Designing an antibody Fv against a ubiquitin-like domain-containing protein

The target is a ubiquitin-like domain-containing protein from Nepetoideae, possibly a single domain of it: MEGRATTSGKSRLDQPLQHKTVVAIKSQDGDTAYYRVEREKKIGVLLSIYCKGRNIKKSDVTFIHDGVRIQPTKTFIQLGIKDGDEIDAMVHQNGGGYLC

The starting Fv, with heavy (HC) and light (LC) chains each numbered sequentially: VH: DVQLQESGPSLVKPSQTLSLTCSVTGDSIELGLQSWIRKFPGNRLEYMGYVLDKKNYYYNPSLKSRISITRDTSKNQYYLDLNSVTTEDTATYYCANGRSPYWGQGTLVTVSA VL: DIVLTQSPATLSVTPGNSVSLSCRASQSVGHRLHWYQQKSHESPRLLIKYSNTRESGIPSRFSGSGSGTDFTLSINSVETEDFGMYFCQQNYNSPYTFGGGTKLEIK

A model of the two together, with the target as the first chain:
Amino acid sequence: MEGRATTSGKSRLDQPLQHKTVVAIKSQDGDTAYYRVEREKKIGVLLSIYCKGRNIKKSDVTFIHDGVRIQPTKTFIQLGIKDGDEIDAMVHQNGGGYLC
Amino acid sequence: DVQLQESGPSLVKPSQTLSLTCSVTGDSIELGLQSWIRKFPGNRLEYMGYVLDKKNYYYNPSLKSRISITRDTSKNQYYLDLNSVTTEDTATYYCANGRSPYWGQGTLVTVSA
Amino acid sequence: DIVLTQSPATLSVTPGNSVSLSCRASQSVGHRLHWYQQKSHESPRLLIKYSNTRESGIPSRFSGSGSGTDFTLSINSVETEDFGMYFCQQNYNSPYTFGGGTKLEIK
Repeated sequence: MEGRATTSGKSRLDQPLQHKTVVAIKSQDGDTAYYRVEREKKIGVLLSIYCKGRNIKKSDVTFIHDGVRIQPTKTFIQLGIKDGDEIDAMVHQNGGGYLC
Repeated sequence: DVQLQESGPSLVKPSQTLSLTCSVTGDSIELGLQSWIRKFPGNRLEYMGYVLDKKNYYYNPSLKSRISITRDTSKNQYYLDLNSVTTEDTATYYCANGRSPYWGQGTLVTVSA
Repeated sequence: DIVLTQSPATLSVTPGNSVSLSCRASQSVGHRLHWYQQKSHESPRLLIKYSNTRESGIPSRFSGSGSGTDFTLSINSVETEDFGMYFCQQNYNSPYTFGGGTKLEIK
């Protein structure tokens, strides 16, 4: 944005240069992973990366931001997720988890 | 604006099941955490649990298998069932969403023979 | 269980003066410490979330600080409408717990 040439029209190109936002995913046991993300991307990619890295099926976990279930097709912007925000990863109840 | 309202009996006998309903207006409960909290005589608050769906819920271990929290999205309501109550379950019961700045008005439930 | 200890239990203040309310956790809760106000005959309402973030509609005289185990709710220039109970709450680890409360009353 600063010091760059302006573009014509009212396009996304008038937005600041992309910068990374740091988002945390916290599991029920307190384990926290930190990710640098592009806010205009769909969050589903991050959620898949988290599941793959922890060998968890996506069908076995629910992701919550600010008390609301995350829809994976939404962007970080659409969800209102800001730099430093935390996402809760909640493993489905199976009788053997940390919450039981 | 979102409003929550508790409803149910004000008096329950020991050993019975306490059943309460939270009715929500102004927004859908489909995506949000729906919580129950109670306030005992003497101003002690206890987080009882939440429900999101059949696979995603949390119950305070102090309540163990006595508690069930369920919902009906078609009615925009969620429910508390607390089994085998004793006089120690006498409290004001509040419904709230997981992050809501607002709770329901609360309903006093007395457990007495 | 994570125990939240609030002090003092009762705080008497003349309107216009400033106060600080303490909440101490028995183990770290990071920044997952939230403050609620409950006035007489009203439901609790959220004031401060995540230690230091004021909820929408809350007057700027309320502020929060701290992380880990030691947290403070500050009220700058107390108004008559501020008297009542104040509770801290953690949602870092289960079971989620509340502090015992601080009663703010007129001196």

All structures and outcomes here are predicted by a model, and none has been measured.

Trial 1. Problem: Is HC Asn56→Asp predicted to impair binding? Solution: Yes, severely, and the starting design remains the template. In CDR-H2, HC Asn56 hydrogen-bonds to target Thr62 and His92 and rests against the histidine. With aspartate, no reliable complex emerges. The two side chains are nearly the same shape, so the likely trouble is a negative charge that is costly to bury here.

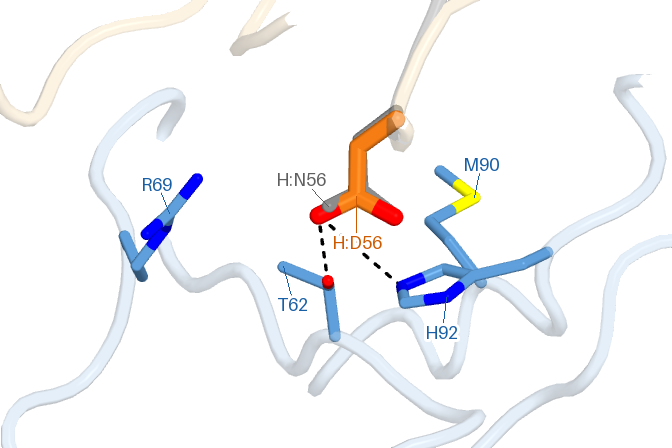
HC Asn56→Asp, with the old side chain in gray, the new in orange, and target Thr62, Arg69, Met90 and His92 in blue. The close-ups each come from a single predicted structure, whose polar contacts are dashed; some don't hold up in repeat predictions, and the text doesn't count them.

Trial 2. Problem: Does LC Tyr96→His leave predicted binding unchanged? Solution: Yes, essentially, and the template stays. The CDR-L3 tyrosine only grazes target Met90. Histidine hydrogen-bonds to the backbone of target Tyr98 as the binder repositions, but a new bond need not bring a net gain.

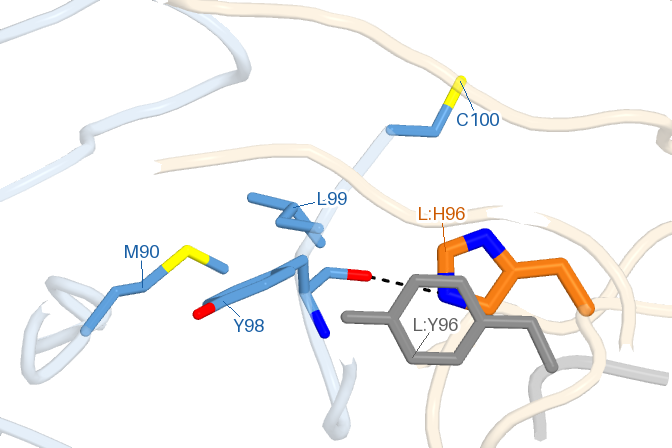
LC Tyr96→His near target Met90 and Tyr98.

Trial 3. Problem: How would predicted binding shift with HC Leu52→Phe + LC Arg32→Asn? Solution: It would likely weaken sharply, so neither is kept. HC Leu52 lies against target Ile64 and Arg69, while LC Arg32, in CDR-L1, forms salt bridges with target Glu86 and Asp88. The variant cannot be placed with confidence. Crowding by the ring, loss of the positive charge, or both could be responsible.

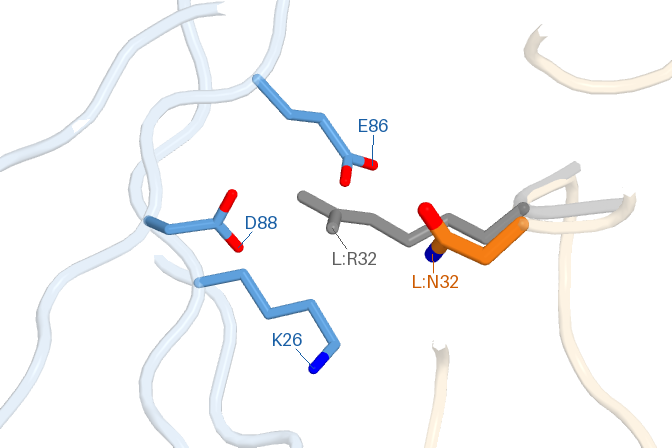
LC Arg32→Asn, overlaid on the earlier design's pose, with target Lys26, Glu86 and Asp88.

Trial 4. Problem: Weaker or stronger, by prediction: the binder with HC Leu33→Tyr + HC Arg99→Ser? Solution: Weaker, and the template stands. In CDR-H1, Leu33 contacts target Ile64 and Gly67 and makes a backbone hydrogen bond with the glycine. HC Arg99, in CDR-H3, has no consistent partner. The variant's placement is uncertain; tyrosine may be too bulky, though the pair cannot be separated.

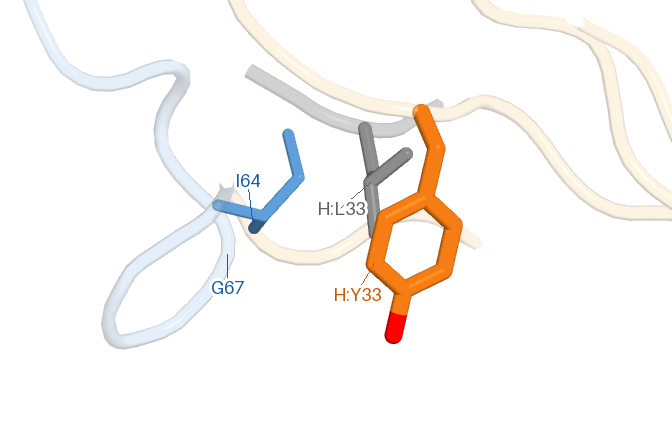
HC Leu33→Tyr beside target Ile64 and Gly67.

Trial 5. Problem: Is LC Asn93→Leu expected to impair binding? Solution: No, it improves predicted binding and gives a new template. The CDR-L3 asparagine merely brushes target Lys26 and Gln28, whereas leucine settles against target Asp29. The binder shifts, bringing LC Tyr92 onto target Gly30 and LC Arg32 near the like-charged target Lys26. A closer fit along this target loop probably outweighs that repulsion.

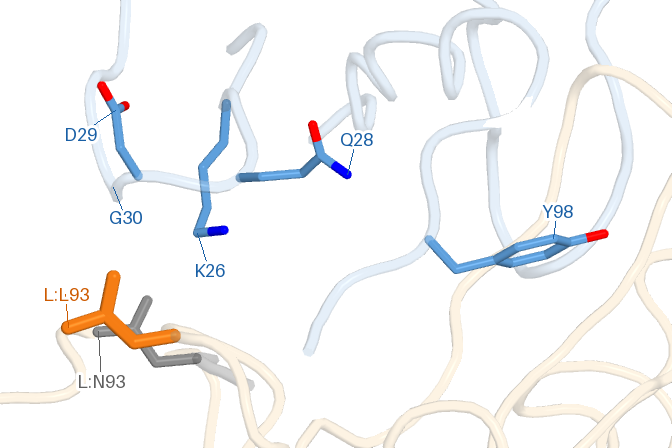
LC Asn93→Leu with target Lys26, Gln28, Asp29 and Gly30.

Trial 6. Problem: Does HC Leu33→Met + HC Lys55→Arg leave computed binding unchanged? Solution: No, it goes up, and both join the template. Methionine keeps the backbone bond to target Gly67, though the packing on target Ile64 fades. In CDR-H2, Lys55 meets target His92 and Gln93. Arginine stays on His92 and adds a salt bridge to target Asp60 and a hydrogen bond to the backbone of target Ser59. In the adjusted pose, HC Leu52 and Asn56 also reach target Met90. Arginine's broad, hydrogen-bonding tip is a plausible contributor, but it is not tested alone.

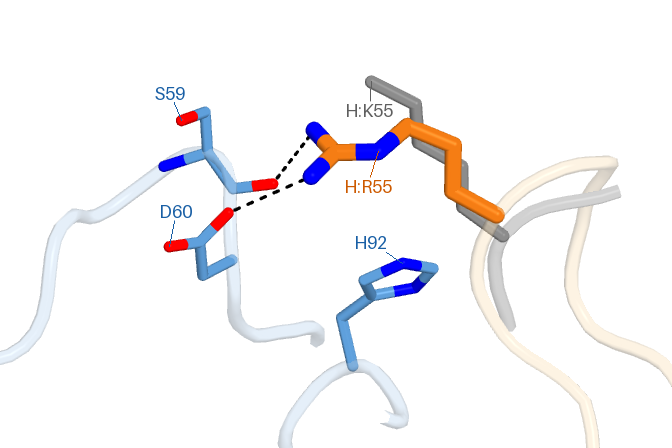
HC Lys55→Arg with target Ser59, Asp60 and His92.

Trial 7. Problem: How would modelled binding shift with HC Leu31→Asp + HC Arg99→Ile + LC Ser94→Leu? Solution: It would likely weaken, so the template is retained. HC Leu31, in CDR-H1, rests on target Gln71 and makes a backbone bond with target Arg69. Aspartate keeps that bond, adds a salt bridge to Arg69 and hydrogen-bonds to Gln71. LC Leu94 presses on target Gln28, which serine scarcely reaches, while HC Ile99 gives up the arginine's contact with target Val68. These mostly favorable-looking contacts do not explain the decline.

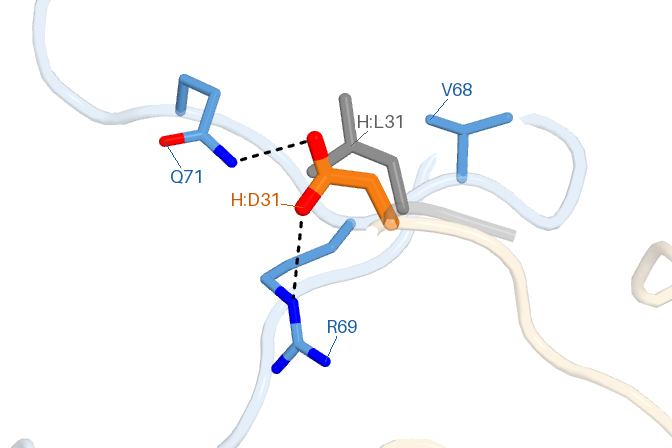
HC Leu31→Asp with target Val68, Arg69 and Gln71.

Trial 8. Problem: Weaker or stronger in the model: the binder with HC Leu31→Asp + LC Asn91→Glu + LC Tyr92→Gln? Solution: Weaker, and none is carried forward. HC Asp31 again pairs with target Arg69. LC Glu91, like the asparagine, hardly reaches target Lys26. LC Gln92 keeps the backbone bond to Lys26 but loses the ring's packing on it and on target Gly30. LC Leu93 also leaves target Asp29, and HC Leu52 and Asn56 leave target Met90. The missing ring is a reasonable suspect.

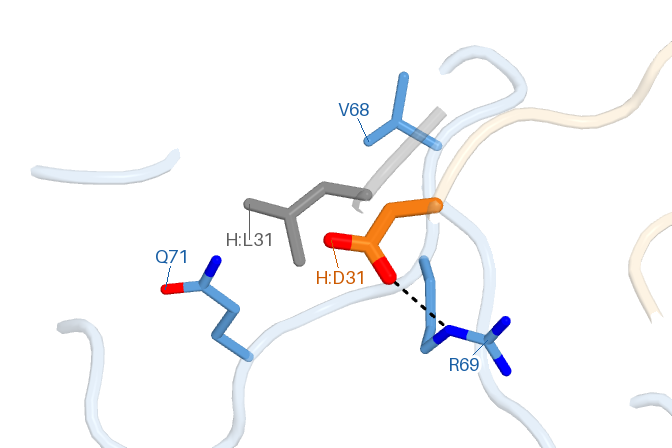
HC Leu31→Asp beside target Arg69 and Gln71.

Trial 9. Problem: Does HC Leu31→Asp + HC Asn56→Leu + LC Glu55→Met impair predicted binding? Solution: No, it improves it, and all three enter the template. HC Asp31 forms its salt bridge with target Arg69. HC Leu56 replaces hydrogen bonds to target Thr62 and Met90 with packing on both, suggesting that this site accepts a neutral side chain, polar or not. LC position 55, in CDR-L2, has no lasting contact either way. Nearby, HC Leu52 loses target Thr62 and Ile64, while LC Tyr50 gains target Glu86. The credit belongs to the set.

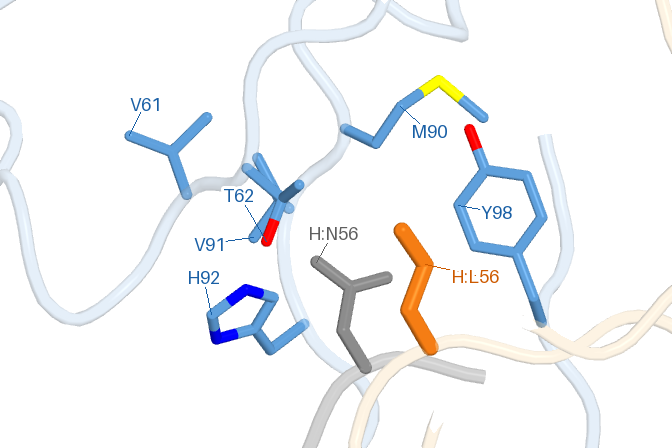
HC Asn56→Leu with target Thr62, Met90 and His92.

Trial 10. Problem: Does HC Glu30→Asp + LC Arg32→Glu leave expected binding unchanged? Solution: No, it drops steeply, and the template stays. HC Glu30 bonds to target Arg69 through its backbone, which aspartate could in principle also do. LC Glu32, however, puts a negative charge where arginine pairs with target Glu86 and Asp88. No dependable complex is found, and repulsion from those acids is the likelier cause.

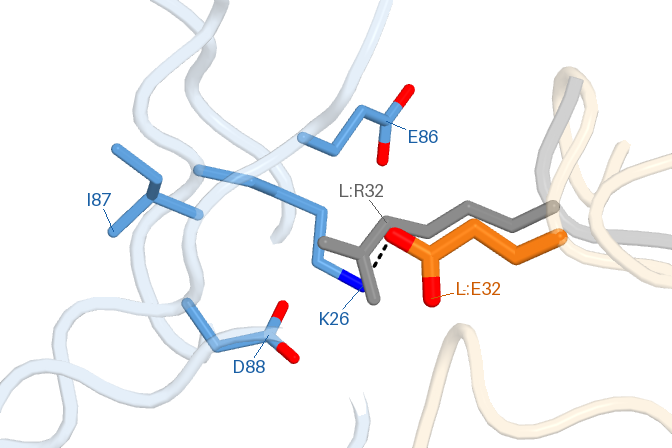
LC Arg32→Glu with target Lys26, Glu86 and Asp88.

Trial 11. Problem: How would computed binding shift with HC Leu52→Pro + LC Tyr50→Phe + LC Tyr92→Trp? Solution: It would likely weaken greatly, and all are discarded. LC Trp92 preserves the tyrosine's contacts with target Lys26 and Gly30, but LC Phe50 largely loses target Glu86. HC Pro52 lies on target Ile64 instead of Arg69, and HC Asp31 and Met33 lose packing too. Proline restricts the backbone and may distort CDR-H2, although its share is unknown.

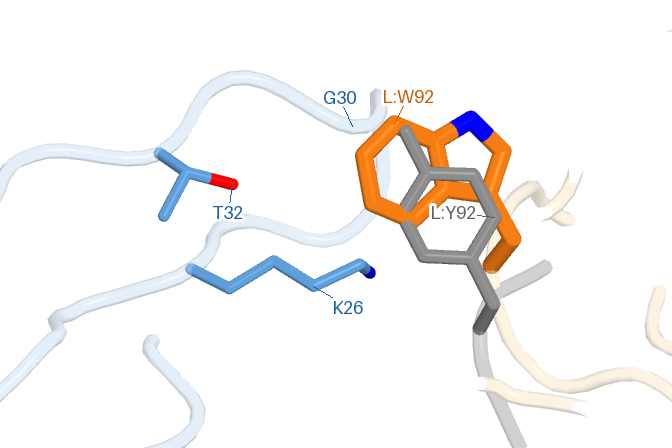
LC Tyr92→Trp with target Lys26 and Gly30.

Trial 12. Problem: Weaker or stronger, as modelled: the binder with HC Arg99→Ile? Solution: Neither, so the template is unchanged. Arginine leans on target Val68, while isoleucine only skims target Asp66. The arginine's charge and contact appear dispensable, which points away from this mutation as the sole cause in trial 7.

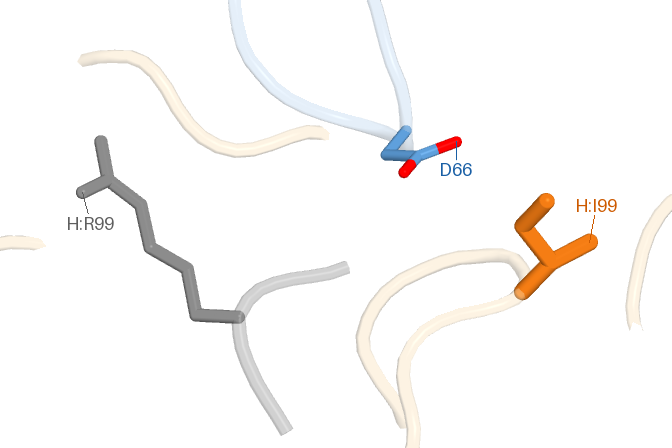
HC Arg99→Ile near target Asp66, with the old binder overlaid on the new pose.

Trial 13. Problem: Is HC Gly98→Arg + LC Arg32→His predicted to impair binding? Solution: Yes, heavily, and neither is adopted. In CDR-H3, Arg98 packs against target Asp66 and Gly67 and forms a salt bridge with Asp66, which glycine hardly contacts. LC His32 hydrogen-bonds to target Glu86, but the salt bridges to Glu86 and Asp88 vanish. Histidine is shorter and mostly uncharged, so it probably cannot replace arginine; losing glycine's flexibility may also cost something.

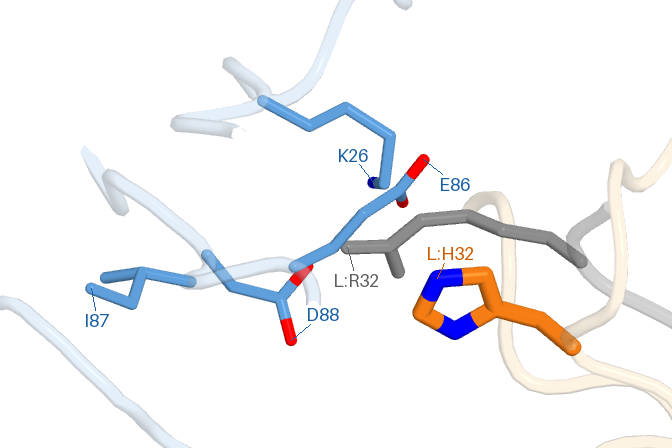
LC Arg32→His with target Lys26, Glu86 and Asp88.

Trial 14. Problem: Does HC Met33→Ala + HC Tyr57→Phe + HC Tyr58→Phe leave predicted binding unchanged? Solution: No, it falls a long way, and the template holds. Alanine keeps the backbone bond to target Gly67 but is too short to reproduce methionine's packing, now on target Ile64 and Gly67. In CDR-H2, Phe57 engages target Gln93 more closely than tyrosine does, while Phe58 loses contact with target Tyr98. Either loss of packing could underlie the drop.

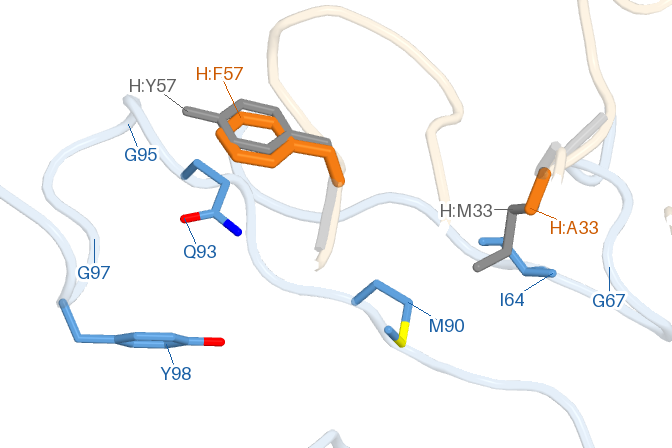
HC Tyr57→Phe and HC Met33→Ala with target Ile64, Gly67 and Gln93.

Trial 15. Problem: How would expected binding shift with HC Gly32→Val + HC Arg99→Ile? Solution: It would probably strengthen, and this pair updates the template. HC Val32, like the glycine, only brushes target Gly67 and Val68, and HC Ile99 has less contact with Val68 than arginine. Because Ile99 alone is neutral on the same template, valine seems decisive, perhaps with isoleucine's help. The direct contacts offer no explanation, but the binder moves, and valine may stiffen CDR-H1.

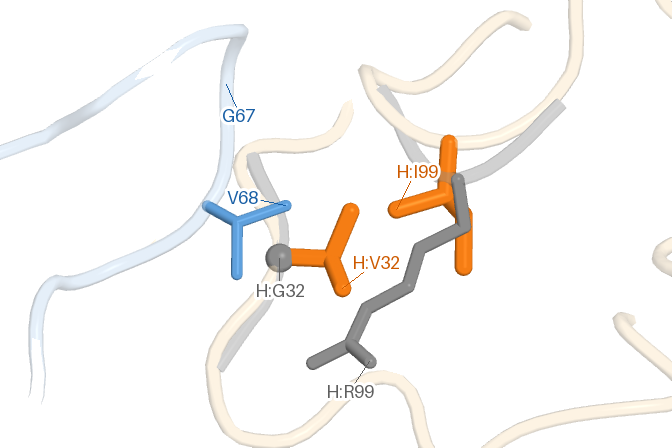
HC Gly32→Val and HC Arg99→Ile near target Gly67 and Val68.

Trial 16. Problem: Weaker or stronger, by prediction: the binder with LC Tyr92→Ser? Solution: Weaker, so tyrosine stays. Serine retains the backbone bond to target Lys26 but covers neither Lys26 nor Gly30. The pose changes and LC Leu93 loses target Asp29, as in trial 8. The ring probably both supplies contact and positions its neighbor.

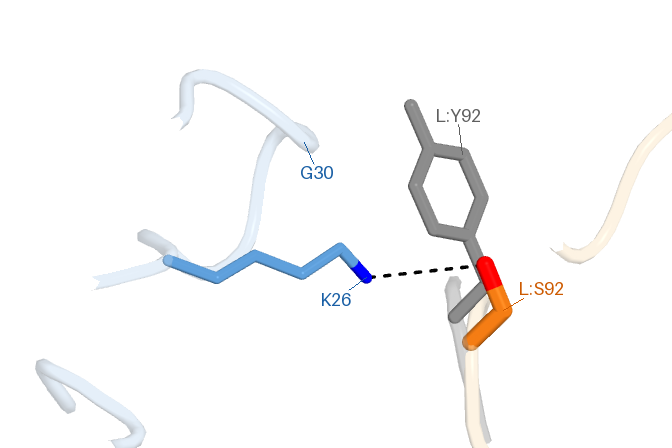
LC Tyr92→Ser with target Lys26 and Gly30.

Trial 17. Problem: Does HC Met33→Leu + HC Tyr57→Phe impair modelled binding? Solution: No, it is left about intact, and the template stays. Leucine keeps the contacts with target Gly67 and exchanges target Ile64 for Met90. Phenylalanine matches tyrosine's packing and backbone bond at target Gln93, so the hydroxyl seems unnecessary. This hints that trial 14 suffered at HC position 33 or 58, and that trial 6 gained mainly through HC Arg55.

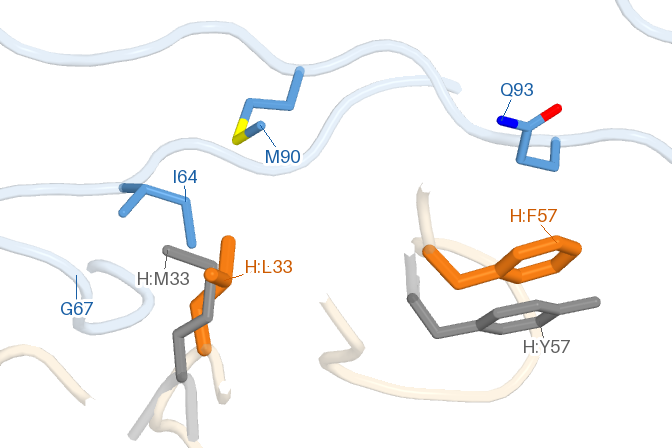
HC Met33→Leu and HC Tyr57→Phe with target Ile64, Gly67, Met90 and Gln93.

The best design is the template from trial 15, with a confidently modelled interface and predicted binding far better than the start. It carries HC Leu31→Asp + Gly32→Val + Leu33→Met + Lys55→Arg + Asn56→Leu + Arg99→Ile, and LC Glu55→Met + Asn93→Leu.

Its sequence is: VH: DVQLQESGPSLVKPSQTLSLTCSVTGDSIEDVMQSWIRKFPGNRLEYMGYVLDKRLYYYNPSLKSRISITRDTSKNQYYLDLNSVTTEDTATYYCANGISPYWGQGTLVTVSA VL: DIVLTQSPATLSVTPGNSVSLSCRASQSVGHRLHWYQQKSHESPRLLIKYSNTRMSGIPSRFSGSGSGTDFTLSINSVETEDFGMYFCQQNYLSPYTFGGGTKLEIK

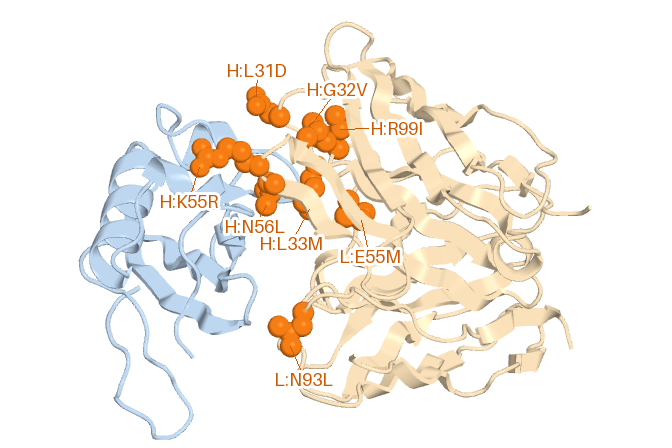
The whole final complex, with the target pale blue, the binder pale orange and the side chains that differ from the start as orange spheres.

What does this target want? The predictions favor complementary charges around a nonpolar center. LC Arg32 pairs with target Glu86 and Asp88, LC Lys49 with target Asp66, and HC Asp31 and Asp53 with target Arg69. In the center, they favor methionine or leucine at HC 33, against target Gly67, and leucine at HC 56, on target Thr62 and Met90. At the edges, they favor HC Arg55 by target Ser59 and His92, an aromatic ring at HC 57 on target Gln93, and LC Tyr92 with Leu93 along target Lys26, Asp29 and Gly30. HC Val32 appears to help indirectly, while HC 99 accepts arginine or isoleucine.

The predictions argue most directly against aspartate at HC 56 and serine at LC 92. With less certainty, because other mutations accompany them, they also disfavor replacing LC Arg32, putting alanine or tyrosine at HC 33, and putting phenylalanine or proline at HC 52.